Client: The target is the Peptidase S24/S26A/S26B/S26C domain-containing protein from the Rhizobium/Agrobacterium group.

Target sequence: MTNLFPVPSTDKVFSNRFRIHPVEGDHMEPGLSERRDYVLLMPVQTYCCEGIYLFDLVPGGRGTLLRVQNILGGKVLLKSDNPAYSTERIMTRAEFEEVVLAYVVADIKVRDVMVLQQLCQDS

Starting nanobody: DVQLQESGGGLVQAGGSLRLSCAASGSVSDFLVMGWWRQAPGKEREFVARIKFGESTYLADSVKGRFTISIDSAENTLALQMNRLKPEDTAVYYCFARLDGLYWGQGTQVTVSS

The predicted pose of the binder on its target:
């Protein structure tokens, strides 16, 4: 019997498909701050699970991070965590797929911005 | 950092065609989104077209049916095919790409004469 599924390396946290991306906008405050925080993104073309996603709601503009909840009727609800925003958006899966870019796998709280920025420039 | 360089702009008569290219220092297959904005003299920038994951396209209403956006993986470029050009399409066209942030090119001039 052959192993049809290779085991991923346990000494790597990320694949080359994951991206460290700055938080854009203040929709996810106070938990994620545009001034200091980053997120680890996994690019996705479809809804996979409840969580925080990056959206291209204004094409070619700044990305928008929003919390996504599954709701009845094959739809999803997009919400801000920031109480300054009261807008909620309901989307079908097709509409979601048109605007979604990535799923947030992890929050990254940066301790040394200068070192992080230098590493990104050198990579 | 990603560097983007546009080319293919120029002068063309109304009804003509141009093909813009955007060369990228990173692999175009790795970008979340690439696309084009344009800015005419005295006007705000306006969205033209974008492609997500090298596949899913979206074009502004003003260019639908006339423009096509695509990825050329062999040349590692983003392309914008512009057909049936109108004087209203005259603008500086800017390439953009999202990878680990949002990046812009310097722009290429497109001029459509009547």

Consultant: All structures and binding effects here are computed predictions rather than measurements.

Client: What does V33S+S56N+T57A+D100N do to the nanobody?

Consultant: It is predicted to be very harmful. Binder V33 in CDR1 originally rests against target L101, while the other replaced residues make little or no steady contact. Serine may weaken that hydrophobic pairing, but the variant has no reliable pose to confirm it. The starting design remains the baseline.

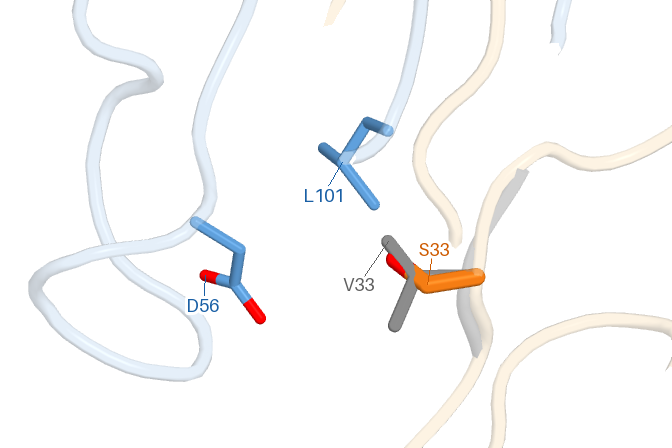
V33S laid onto the earlier pose near target D56 and L101, with the old side chain gray, the new one orange and target residues blue. The close-ups each come from a single predicted structure, whose polar contacts are dashed; some don't hold up in repeat predictions, and the text doesn't count them.

Client: What about S29R+L32Y+L99G+L102A?

Consultant: That variant is far inferior by the score, and its placement is uncertain. In the baseline, binder L32 meets target P43 and binder L99 lies against target R19. Enlarging the first and stripping the side chain from the second could spoil their fit.

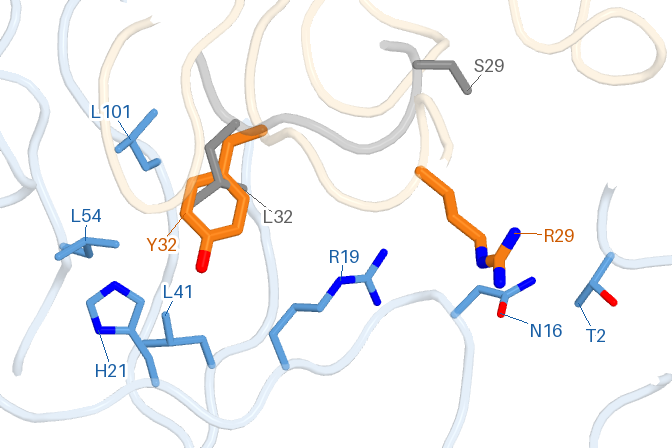
L32Y and S29R, with target N16, R19, H21, L41 and L101.

Client: And F96Y+R98Y+L99Y, all in CDR3?

Consultant: This is predicted to bind more tightly and becomes the baseline. Binder Y96 keeps the packing against target G60 and adds a hydrogen bond to its backbone. Binder Y98 trades arginine's salt bridge with target E24 for a hydrogen bond, bonds to the target G63 backbone, and nestles among target H21, R62 and L101. Binder Y99 exchanges packing at target R19 for a bond from its own backbone to target H21. A ring with a polar tip plausibly suits the mixed surface around position 98, though no replacement is isolated.

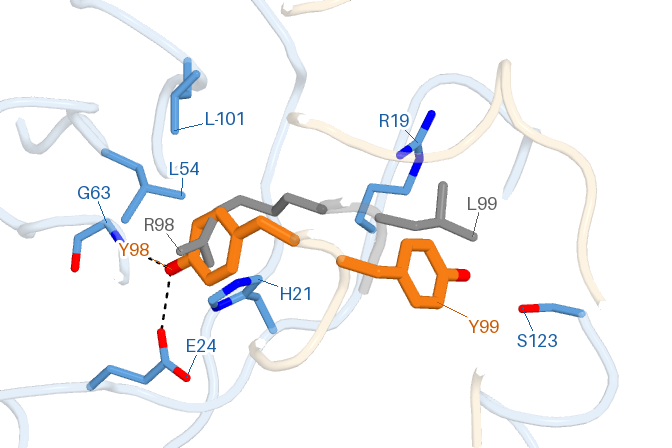
R98Y and L99Y, with target R19, H21, E24, G63 and L101.

Client: How does D30R+F53M+Y96W+D100S fare?

Consultant: By the score, it is far inferior. Binder F53 spans target P43, V44, Q45 and L101, whereas methionine reaches only P43. Binder W96 lacks tyrosine's bond to target G60, and position 30 switches from target R19 to S123. New bonds, including one from the binder S100 backbone to target H21, apparently cannot compensate.

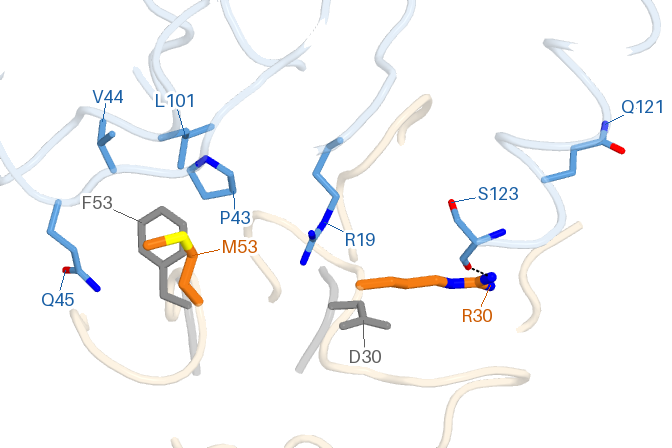
F53M and D30R, with target R19, P43, Q45 and S123.

Client: What happens with K52P+Y98R+D100N+L102R?

Consultant: Much weaker binding is predicted, with no dependable pose. Binder K52 normally donates hydrogen bonds to the backbone of target E97, E98 and V100, which proline cannot do. L102R also puts a positive charge where leucine touches target R62. Either could contribute.

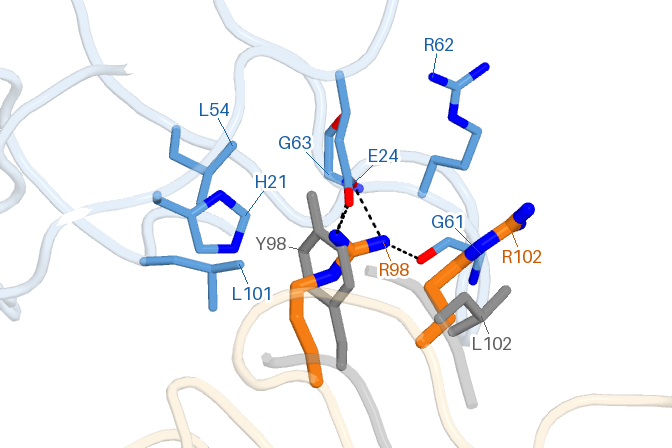
Y98R and L102R, with target H21, E24, G61 and R62.

Client: And F53Y+Y96F+L102T?

Consultant: The combination is predicted to be very harmful. Binder Y53 keeps the ring's contacts and adds a bond to the target L101 backbone. However, binder positions 96 and 37 lose their bonds to target G60, and the smaller T102 only grazes target G61 and R62. A looser hold on that loop may explain the drop.

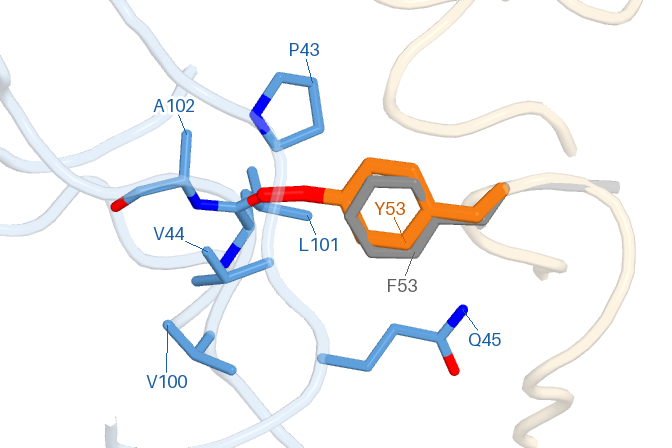
F53Y, with target P43, V44, Q45 and L101.

Client: What comes of S56T+Y58L+L102D?

Consultant: It is far inferior by the score and cannot be placed with confidence. In the baseline, binder Y58 leans on target P59, and binder L102 on target G61 and R62. Aspartate might seem a partner for that arginine, but it may substitute poorly for leucine's nonpolar packing.

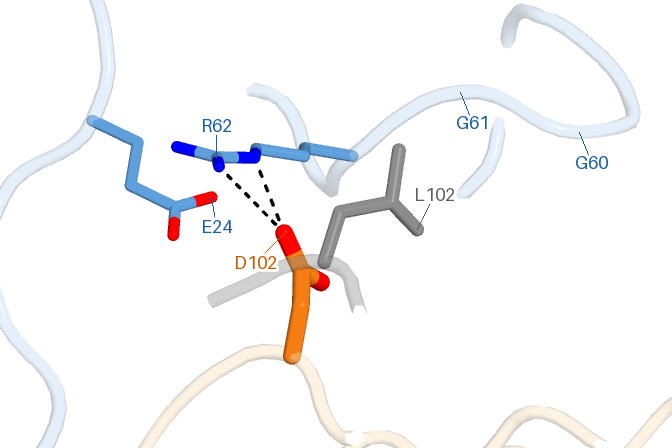
L102D, with target E24, G60, G61 and R62.

Client: How about Y96F+Y98R+D100N+G101R?

Consultant: This variant is predicted to bind much more weakly. Binder R98 recovers the salt bridge with target E24 but lacks tyrosine's broad packing, and binder F96 gives up the bond to target G60. The new N100 and R101 hardly reach the target. Charge pairing seems insufficient to offset the losses.

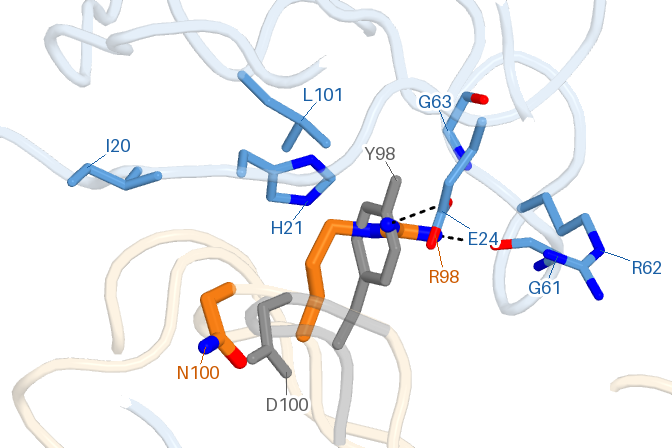
Y98R and D100N, with target I20, H21, E24 and G61.

Client: What if F53Y+L102T comes without changing binder Y96?

Consultant: It is still far inferior to the baseline by the score. Binder Y53 now contacts only target P43, binder T102 makes just a glancing contact, and framework W37 and F47 lose interactions with target G60. So the pair is unfavorable in this background even without Y96F.

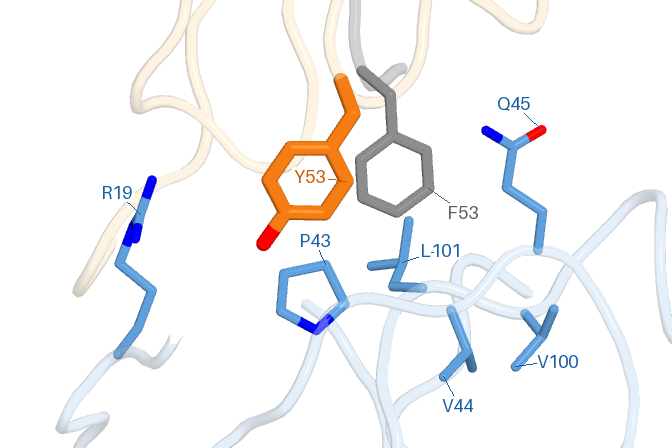
F53Y, with target R19, P43, V44, Q45 and L101.

Client: And K52P+Y98R+D100N+L102Q?

Consultant: These replacements are predicted to be very harmful, and no trustworthy pose emerges. Neutral glutamine at binder position 102 fails as arginine did, so repulsion there cannot be the whole explanation. Both variants remove the binder's K52 bonding group, Y98 ring and L102 side chain.

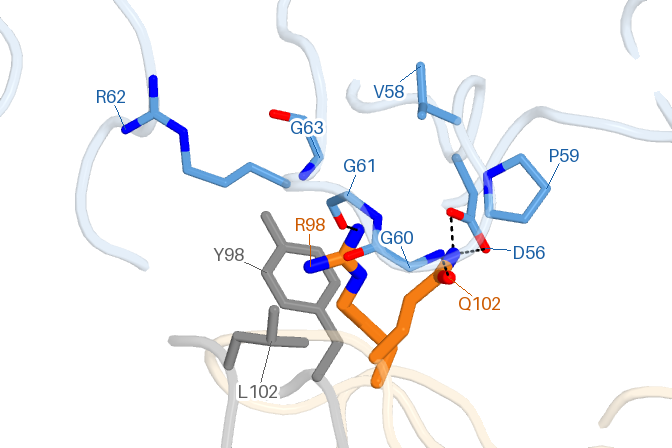
Y98R and L102Q, with target D56, P59, G60, G61 and R62.

Client: What does F31H+Y96S do?

Consultant: It is predicted to bind far more weakly. In the baseline, binder F31 only brushes target R19, while binder Y96 covers and bonds to target G60. Serine is probably too short to do the same, although the new contacts are uncertain.

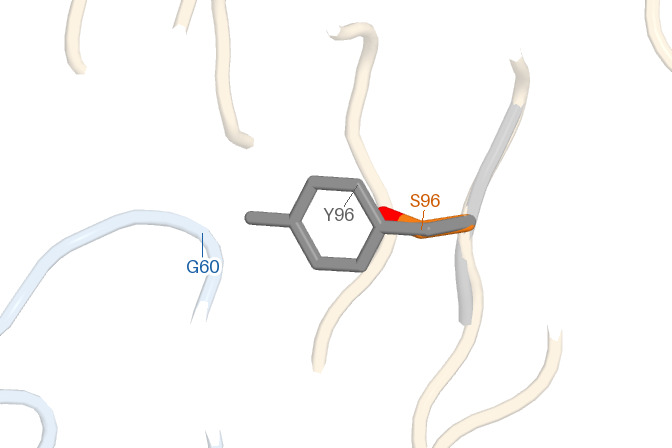
Y96S laid onto the earlier pose, with target G60.

Client: How does R50N+Y96H compare?

Consultant: It is far inferior by the score. Binder R50 forms a salt bridge with target D56 and bonds to the target E98 backbone; the shorter, neutral asparagine holds no steady contact. Binder H96 leaves target G60, and the pose shifts, with framework W37 and F47 losing contacts to the same loop. Either replacement may remove an anchor.

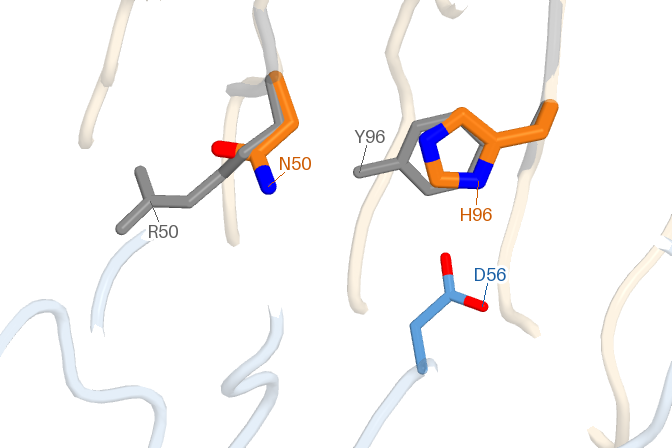
Y96H and R50N near target D56, with the old binder laid onto the new pose.

Client: What about V33A+F53Y?

Consultant: The pair is predicted to be helpful and joins the baseline. Binder A33 gives up valine's contact with target L101, and binder Y53 retains only target P43 and Q45, while binder Y99 gains packing against target R19. These contacts do not readily explain the improvement.

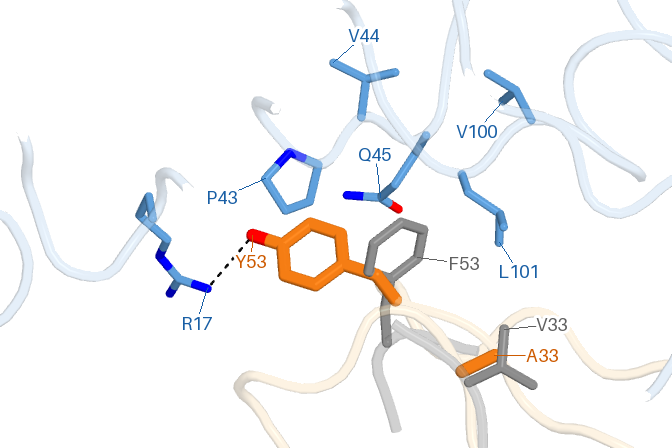
F53Y and V33A, with target R17, P43, Q45 and L101.

Client: And L32Y+S56T+Y96F+L102G?

Consultant: Binding is predicted to be much weaker, with no reliable arrangement of the complex. Tyrosine may crowd the spot where binder L32 meets target P43, and glycine removes the side chain that lies against target G61 and R62. Their separate effects are unknown.

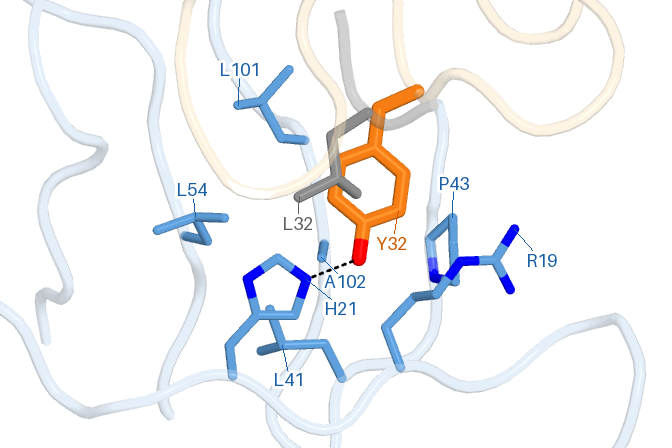
L32Y, with target R19, H21, L41, P43 and L101.

Client: Where does Y53L+T57L+Y96S+Y98W land?

Consultant: It is far inferior by the score. It alters the binder tyrosines facing target P43, G60 and H21 all at once. Tryptophan is bulkier than binder Y98 and lacks its hydroxyl, so the bonds to target H21 and E24 may suffer, but there is no credible pose to check.

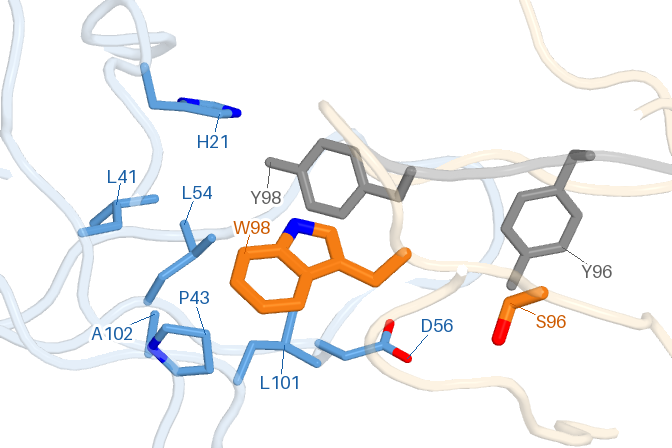
Y98W and Y96S, with target H21, L54, D56 and L101.

Client: What is the effect of Y53V+Y96S+G101E?

Consultant: It is predicted to be very harmful, and the binding geometry is unresolved. Small side chains replace the rings lying against target P43, Q45 and G60, probably reducing surface contact. Glutamate also adds bulk and charge where binder G101 skims target H21 and R62.

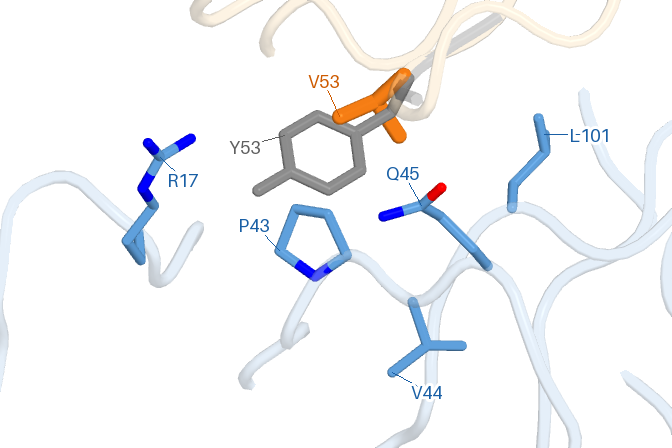
Y53V laid onto the earlier pose, with target P43, V44 and Q45.

Client: And S29D+R50S+G54L?

Consultant: This variant is predicted to bind much more weakly and has no convincing pose. Serine cannot reproduce the salt bridge from binder R50 to target D56, a plausible cause given the R50N variant. Leucine at binder position 54 might also strain CDR2 near target Q45.

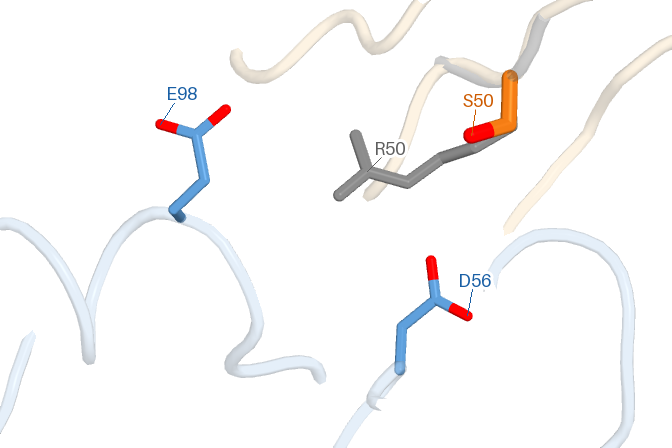
R50S laid onto the earlier pose, with target D56 and E98.

Client: How does Y58L+Y96F+Y99L+L102T fare?

Consultant: It is superior by the score and becomes the baseline. Binder position 58 moves from target P59 to E98, and position 99 swaps packing at target R19 for a backbone bond to target H21. Binder F96 loses its hydrogen bond but covers target P59 as well as G60. Binder T102 sits against target G60 and bonds to the target G61 backbone, while framework W37 shifts from target G60 to P59. Y58L, Y96F and L102T all appear in earlier inferior variants, so their value seems to depend on the surrounding residues.

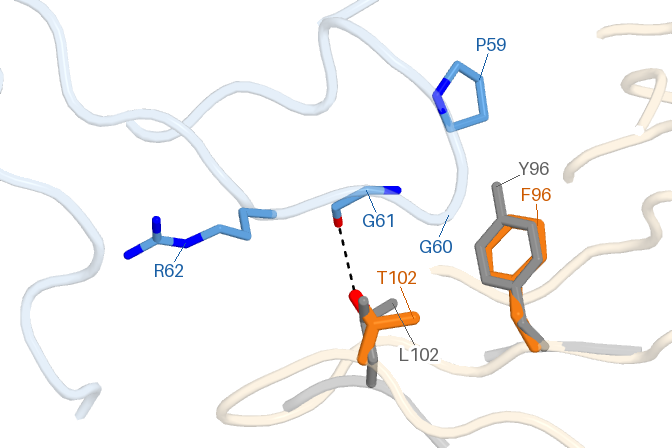
L102T and Y96F, with target P59, G60, G61 and R62.

Client: Which design is best overall?

Consultant: This last baseline, which is far superior to the start by the score and has a confidently modelled interface. It carries V33A+F53Y+Y58L+R98Y+L102T, with positions 96 and 99 back at their original residues.

Final sequence: DVQLQESGGGLVQAGGSLRLSCAASGSVSDFLAMGWWRQAPGKEREFVARIKYGESTLLADSVKGRFTISIDSAENTLALQMNRLKPEDTAVYYCFAYLDGTYWGQGTQVTVSS

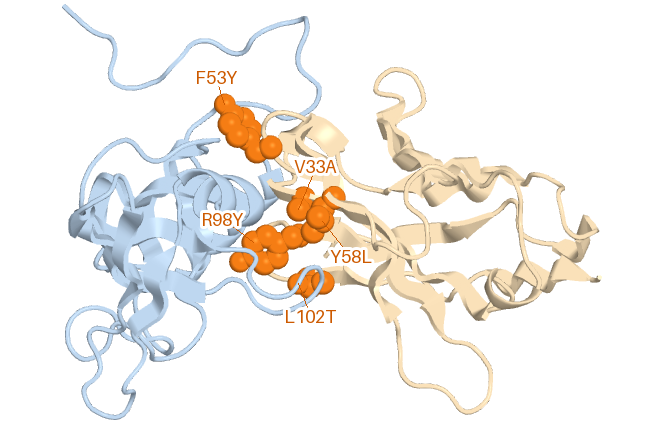
The whole final complex, with the target pale blue, the binder pale orange and side chains that differ from the start as orange spheres.

Client: What does this target want from a binder?

Consultant: The predictions favor aromatic packing supported by well-placed polar groups. In the binder, that means tyrosine at 98, bonding to target H21 and E24 while touching L54 and L101, and an aromatic ring at 53 against target P43 through Q45. They also favor keeping the long, basic binder R50 and K52, which reach the backbone around target E98, and binder L32 against target P43.

The target's P59 to G61 loop offers exposed backbone and little side-chain bulk. It appears to suit phenylalanine or tyrosine at binder position 96, supported by framework W37 and F47, with leucine or, in the final context, threonine at 102.

The predictions discourage variants that replace binder R50 or K52, put nonaromatic residues at 53 or 96, enlarge L32 to tyrosine, or make 102 tiny or charged. Because the replacements come in groups, these preferences are inferences, and each is best judged together with its neighbors.